Researcher: The target is a non-specific serine/threonine protein kinase from Euteleostomi, possibly one domain of it.
Target sequence: ELNKRQTQKDLEHAMLLRQHESMQELEFRHLSTIQKMRCELIRLQHQTELTNQLEYNKRRERELRRKHVMEVRQQPKSLKSKELQIKKQFQDTCKIQTRQYKALRNHLLETTPKSEHKAVLKRLKEEQTRKLAILAEQYDHSINEMLSTQAVRILDWGGSSSGVSGAAFLNLGPFKNFPASNWGVLAVEAHPS
Starting binder, our first reference: MSDKQRDLLELFERIFGRQIKYKLDQYVNLGPDDPELREELVERIYDILEDFEWMVELVLDDD
Structures and outcomes alike are computed by a prediction model, not measured, so real binding may differ. Round one is L11I/F12I, in the binder's first helix. What do those side chains touch beforehand?

Modeller: Leu11 packs against the target's Ala133, and Phe12 against its Ala136. With both changed, the variant is an equal predicted binder, so the reference stays. Ile11 only grazes target Ala136 and Glu137, while Ile12 has no lasting contact. Elsewhere, binder Leu30 and Leu37 gain packing on target Val69 and Val72, which may offset the losses, since all of these side chains are nonpolar.

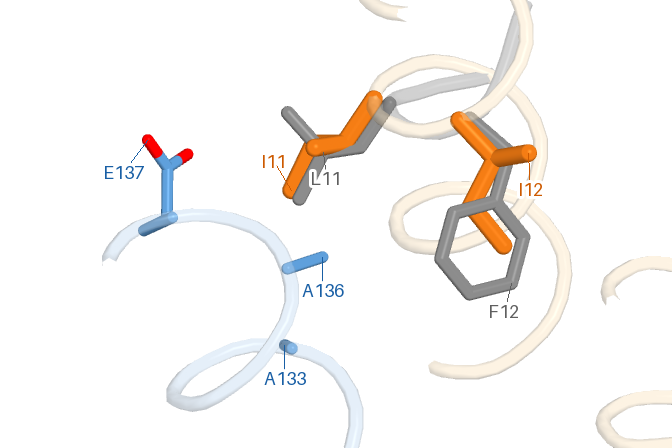
L11I/F12I near target Ala133, Ala136 and Glu137, with the old side chains in gray, the new ones in orange and the target's residues in blue. Only one of the repeated predictions is pictured each time, with dashes for its possible hydrogen bonds; the discussion ignores those that don't recur across predictions.

Researcher: Next is I15R, one turn further along the same helix.

Modeller: Ile15 packs against target Ala136, Tyr139 and Asp140. The arginine variant is a far poorer predicted binder, and the reference is unchanged. The model no longer settles on a placement for the binder, so there are no new contacts to read. As the only substitution, it isolates the effect: a large, charged side chain probably suits this partly nonpolar spot badly, even with an acidic residue nearby.

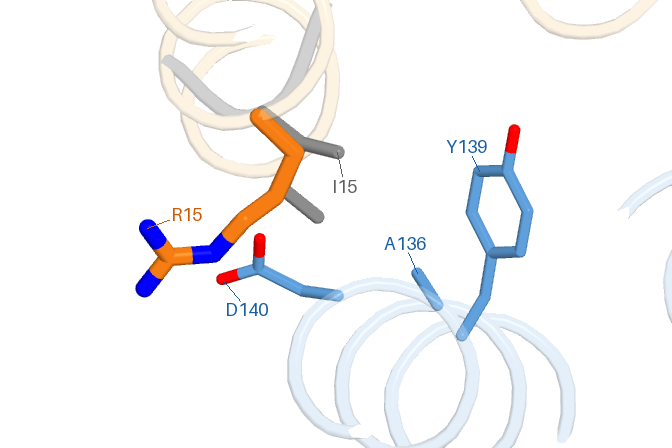
I15R laid onto the earlier design's pose, near target Ala136, Tyr139 and Asp140.

Researcher: What about K21R/Q26E/Y27L, toward the end of the first helix?

Modeller: Only Tyr27 has steady contacts beforehand, on target Gln45 and Thr48. The triple variant is neither better nor worse as a predicted binder, and the reference stays. None of the three new residues holds a target contact, and the binder sits differently. Perhaps Tyr27's contacts contribute little in the reference, but with three substitutions and a new pose that stays uncertain.

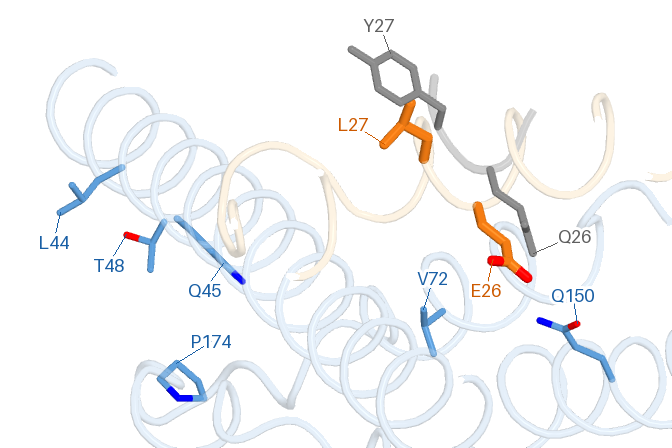
Y27L and Q26E, with target Gln45 and Thr48 among the residues drawn.

Researcher: Then L9A/L11F/N29Y, all in helix one.

Modeller: Leu9 packs on target His30 and Leu11 on Ala133; Asn29 has no steady partner. Together the substitutions give a poorer predicted binder, so they are dropped. Yet Phe11 reaches target Ala133, Ala136 and Glu137, and Tyr29 packs on Arg65, His68 and Ile154. Ala9 touches nothing, and binder Leu8 loses target Leu132 as the pose shifts. The larger aromatic side chains may gain their contacts at the expense of others, though no single change can be blamed.

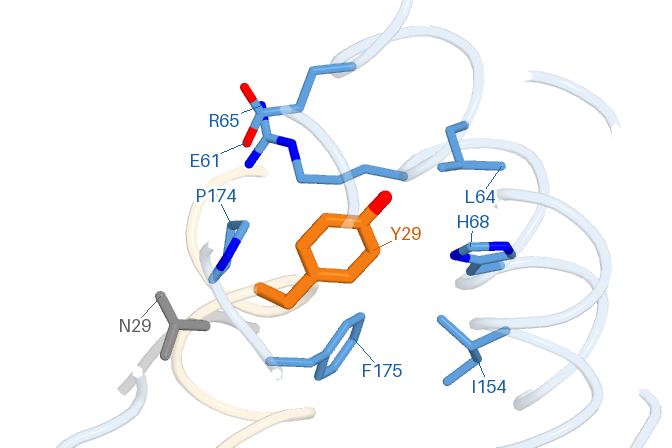
N29Y near target Arg65, His68 and Ile154.

Researcher: L8Q/D33P pairs a helix-one position with the loop between the helices.

Modeller: Leu8 packs on target Thr129, Leu132 and Ala133, while Asp33 only brushes Arg59. The pair is a poorer predicted binder; the reference holds. Gln8 keeps Thr129 and Ala133 but loses Leu132, and Pro33 has no steady contact. A polar glutamine is probably a weaker match for leucine and alanine, although D33P could also contribute.

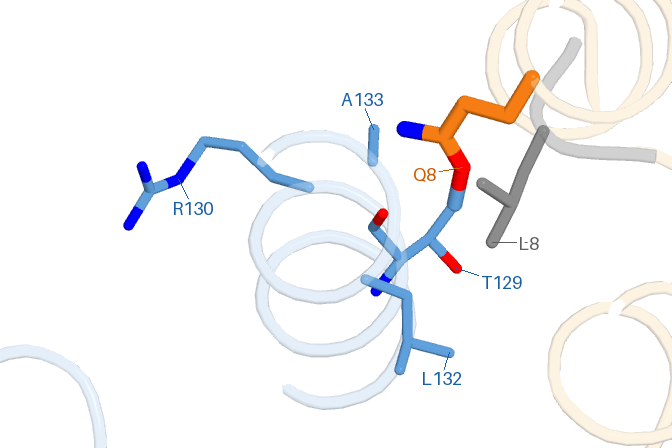
L8Q near target Thr129, Leu132 and Ala133.

Researcher: Does adding bulk help? R6W/L11Y/D33W puts three aromatic residues in.

Modeller: Beforehand, Arg6 lightly touches target Leu26, Leu11 packs on Ala133, and Asp33 brushes Arg59. The result is a poorer predicted binder, and none of the three is kept. That is despite new contacts: Tyr11 packs on target Ala136, Glu137 and Asp140 and hydrogen-bonds to Asp140, while Trp33 packs on Arg62, Arg65 and Val69. Trp6 finds nothing steady. The shifted pose also loses packing by binder Pro32, Val42 and Leu49, but the contacts alone don't settle why the balance is unfavorable.

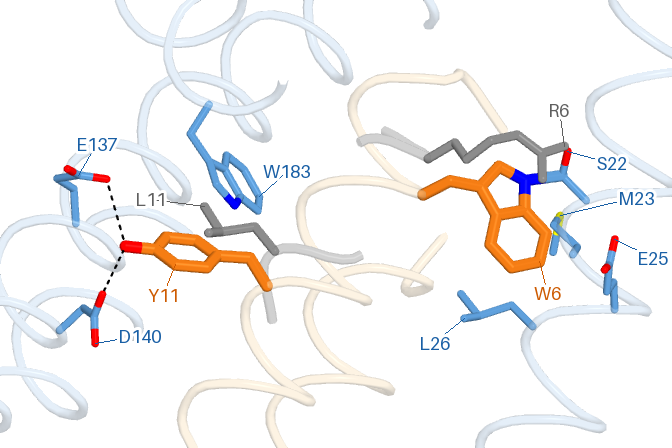
L11Y and R6W, with target Leu26, Glu137 and Asp140 among the residues drawn.

Researcher: Moving to helix two, round seven is L49D/L58A.

Modeller: Leu49 packs on target Met37 and Arg38, and Leu58 on Thr98. With both replaced, the design is a poorer predicted binder, so the reference remains. Asp49 has no steady contact. Ala58 loses the packing on Thr98, though its backbone now hydrogen-bonds to target Lys125. Losing nonpolar surface at both positions is a plausible cause, but the two effects can't be separated.

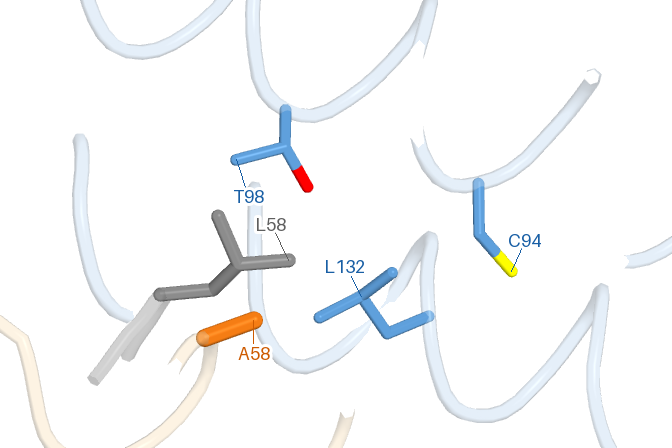
L58A near target Cys94, Thr98 and Leu132.

Researcher: And M1I/F52Y, at the starting loop and in helix two?

Modeller: Met1 packs on target Leu26 and Phe52 on Ile34. The variant is on a par with the reference as a predicted binder, so nothing is carried forward. Ile1 loses its contact, whereas Tyr52 now packs on target Phe175, a new aromatic partner that may compensate for lost packing.

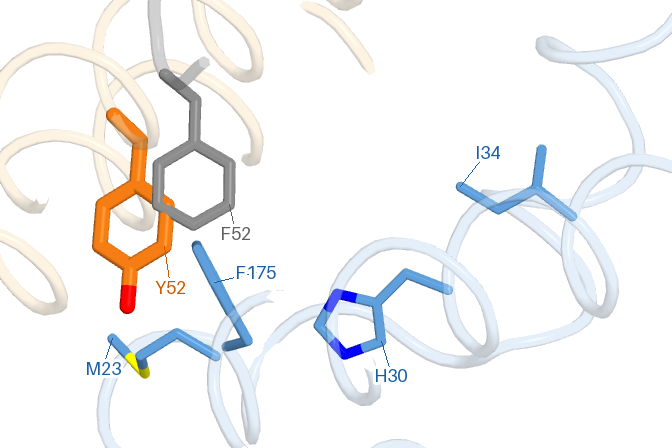
F52Y, with target Ile34 and Phe175 among the residues drawn.

Researcher: L9R/L11M/I15V returns to one stretch of helix one.

Modeller: Leu9 packs on target His30, Leu11 on Ala133, and Ile15 on Ala136, Tyr139 and Asp140. This is a far poorer predicted binder, and the reference stays. The model finds no dependable placement, so the new contacts can't be described. Methionine and valine are still nonpolar, so the charge brought in by Arg9 is one suspect, but the round doesn't isolate it.

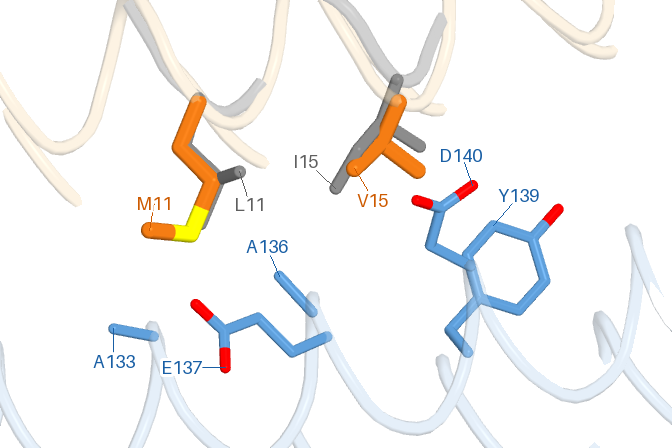
L11M and I15V laid onto the earlier design's pose, near target Ala133, Ala136 and Tyr139.

Researcher: Y27L/F52Y combines two substitutions we have met in other company.

Modeller: In the reference, Tyr27 packs on target Gln45 and Thr48, and Phe52 on Ile34. Combined, the substitutions give a better predicted binder, and both are carried forward. Leu27 only grazes target Thr48 and Tyr52 only grazes His30, so the gain doesn't come from stronger contacts at those positions. With the shifted pose, binder Leu11 adds packing on target Glu137 and Phe16 on Tyr139. That may help, but credit belongs to the pair.

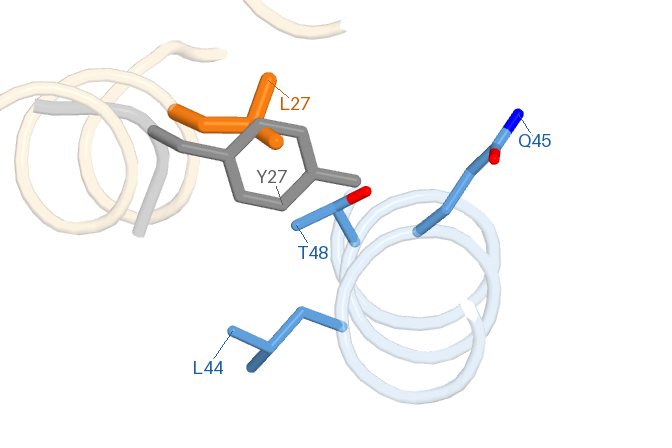
Y27L near target Leu44, Gln45 and Thr48.

Researcher: With those two in the reference, what does E57G do in helix two?

Modeller: Glu57 has no steady target contact. On its own, the glycine makes a better predicted binder, so E57G joins the reference. Gly57 makes no steady contact either, and the pose shifts. The contacts offer no explanation, and glycine usually loosens a helix, so this isn't a general recipe.

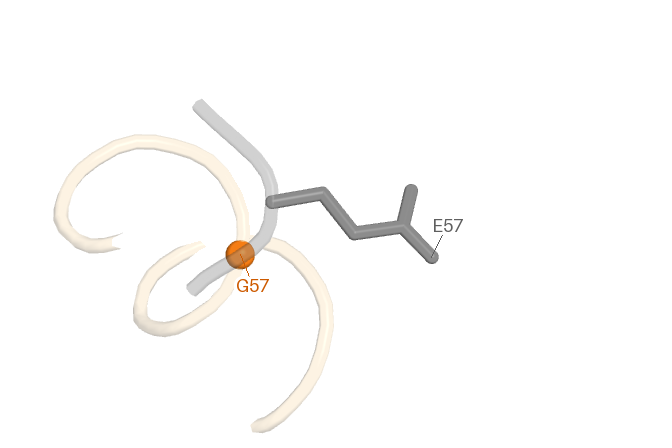
E57G in the binder's second helix, with no target residue close enough to be drawn.

Researcher: Now Y22F/I45F/M55T: one substitution in helix one, two in helix two.

Modeller: Tyr22 packs on target Leu147, Ile45 has no steady contact, and Met55 packs on Phe90 and Cys94. The triple variant is a better predicted binder, and all three substitutions are carried forward. Phe22 packs on target Leu79, Leu147 and Ile154; Phe45 still touches nothing steadily; Thr55 keeps Phe90 but loses Cys94. Binder Phe12 also gains Phe90. Phenylalanine, without tyrosine's polar hydroxyl, plausibly suits the nonpolar cluster around position 22, but the three effects aren't separated.

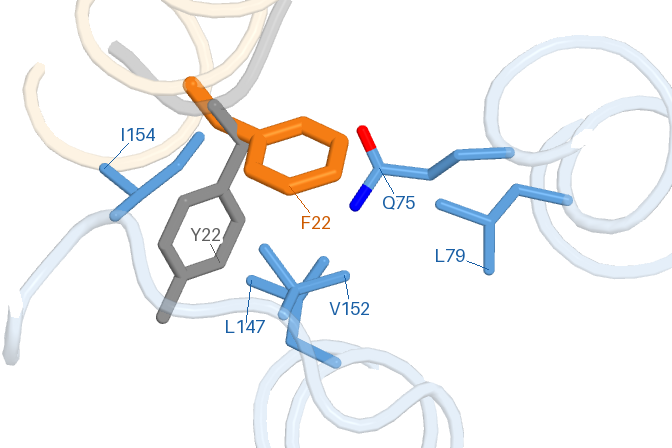
Y22F near target Leu79, Leu147 and Ile154, with the old binder laid onto the new pose.

Researcher: G31P/R44M/D61S touches the loop, helix two and the tail.

Modeller: Gly31 has no steady contact. Arg44 packs on target Lys80 and forms a salt bridge with Glu83; Asp61 forms one with Lys102, and its backbone hydrogen-bonds to Lys125. The variant is a poorer predicted binder, so the reference keeps all three original residues. Pro31 gains packing on target Arg65, but Met44 has no steady contact and Ser61 only grazes Lys125. Neutral side chains can't replace the two lost salt bridges, a likely part of the cause.

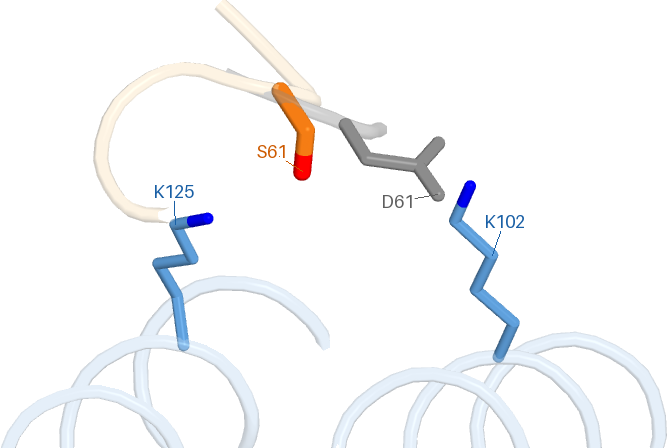
D61S near target Lys102 and Lys125.

Researcher: L8M/E40A next, one substitution in each helix.

Modeller: In the current reference, Leu8 packs on target Leu132 and Ala133, and Glu40 forms a salt bridge with Lys80. The pair is a far poorer predicted binder and is set aside. The binder's position is too uncertain to read contacts from. Alanine cannot keep Glu40's charge pairing, which may matter, but L8M changes at the same time.

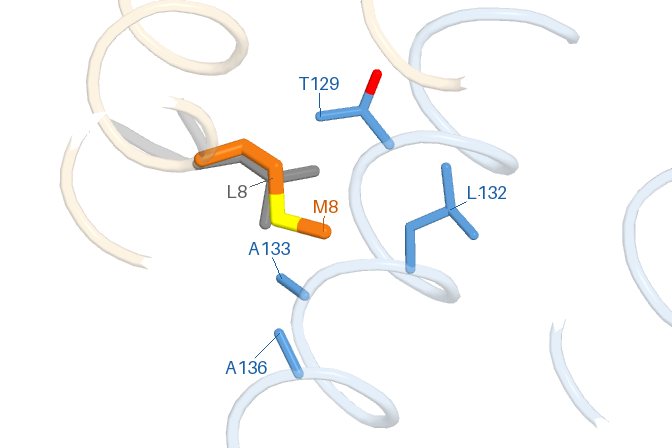
L8M laid onto the earlier design's pose, near target Leu132 and Ala133.

Researcher: K21A/I48S/E53A seems to involve quieter positions.

Modeller: By contacts, yes: Lys21 and Glu53 have no steady partner, and Ile48 only grazes target Glu83. Even so, the triple variant is a far poorer predicted binder, and the reference stands. The model can't place it with confidence. The reference's contacts don't explain so large a drop, nor can it be assigned to one substitution.

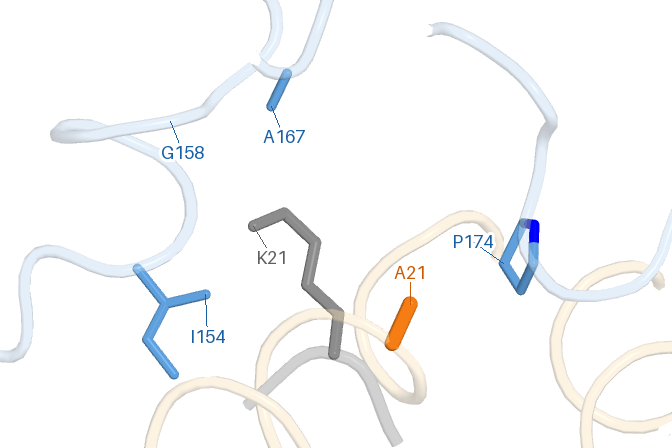
K21A laid onto the earlier design's pose, with target Ile154 and Pro174 among the residues drawn.

Researcher: How about Q19L/L24A/N29Q, all in helix one?

Modeller: Gln19 hydrogen-bonds to target Tyr139 and packs on Ile143; Leu24 has no steady contact; Asn29 packs on Val72. The variant is level with the reference as a predicted binder, so the reference is retained. Leu19 keeps the packing on Ile143 without the hydrogen bond, Ala24 remains without contact, and Gln29 just grazes Ile154. The nonpolar contact kept by Leu19 may soften the loss.

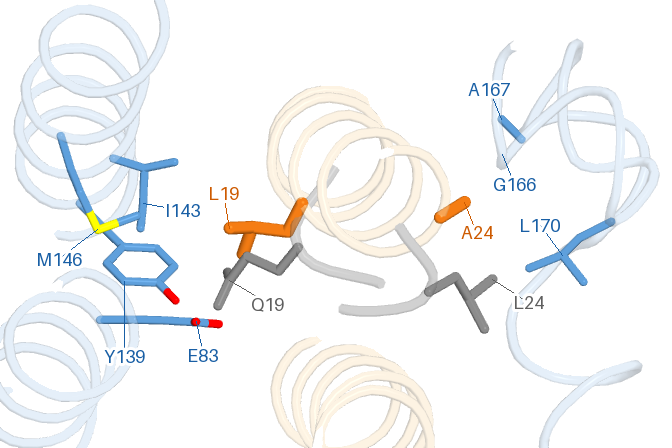
Q19L and L24A, with target Tyr139 and Ile143 among the residues drawn.

Researcher: And K23N/L37S, one in each helix?

Modeller: Lys23 forms a salt bridge with target Glu83, and Leu37 packs on Arg73 and Pro76. This is a poorer predicted binder, so neither substitution is kept. Asn23 and Ser37 have no steady contacts, although binder Leu24, Phe45 and Tyr46 gain packing on target leucines. Asparagine has no charge to pair with Glu83, and serine offers little nonpolar surface; either loss could contribute.

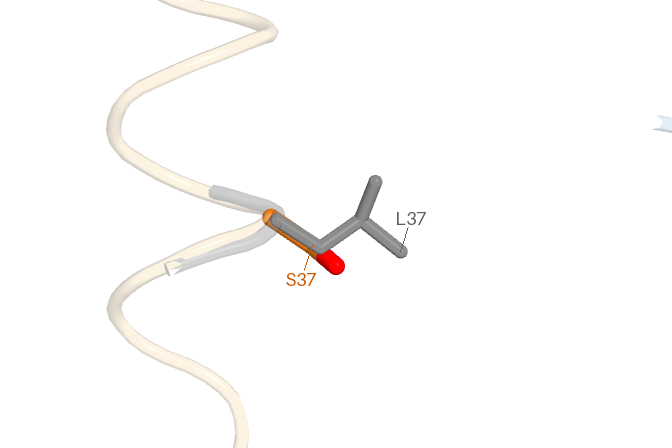
L37S with the old binder laid onto the new pose, and no target residue close enough to be drawn.

Researcher: Which design finishes as the best?

Modeller: The reference carrying Y22F, Y27L, I45F, F52Y, M55T and E57G. It is a far better predicted binder than the starting design.
Final design: MSDKQRDLLELFERIFGRQIKFKLDQLVNLGPDDPELREELVERFYDILEDYEWTVGLVLDDD

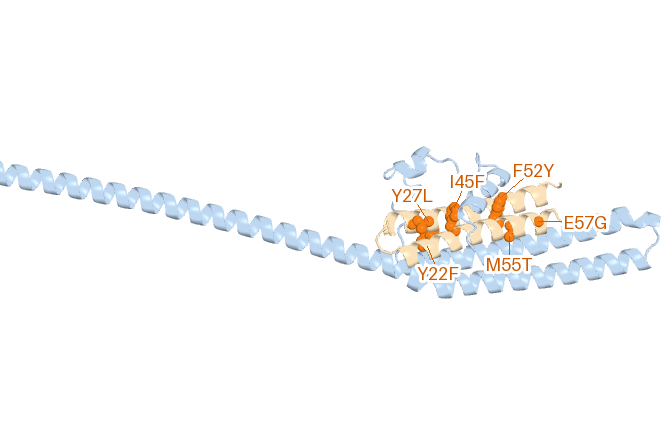
The whole final complex, with the target in pale blue, the binder in pale orange and the side chains that differ from the start as orange spheres.

Researcher: What does this target want from a binder?

Modeller: The predictions favor a nonpolar face on helix one: Leu8, Leu11, Phe12, Ile15 and Phe22, set against target residues such as Phe90, Leu132, Ala133, Ala136 and Leu147. Position 15 has the clearest warning, because arginine alone is far poorer there. Leucine is the safest choice at 8; glutamine and methionine both appear in poorer variants, though never alone. At 11, isoleucine is tolerated alongside F12I, while phenylalanine, tyrosine and methionine occur only in poorer combinations. More contact at one position is therefore no guarantee.

Around that face, charges should match. Lys23 and Arg44 pair with target Glu83, Arg18 with Asp140, Glu40 with Lys80, Asp51 with Lys87, and Asp61 with Lys102. Variants that remove the charge at 23, 40, 44 or 61 are all poorer, but each carries other substitutions. Arg18 and Asp51 are never varied, and neither is Trp54, which packs on target Gln91, Cys94 and Lys95; keeping them rests on their contacts alone.

In helix two, nonpolar Leu37 and Leu58 look worth keeping, with the same caution about combined changes. Gly57 is favored by a direct comparison, though its contacts don't say why. Avoid putting charge into the nonpolar face, and don't assume a residue without contacts is free to change.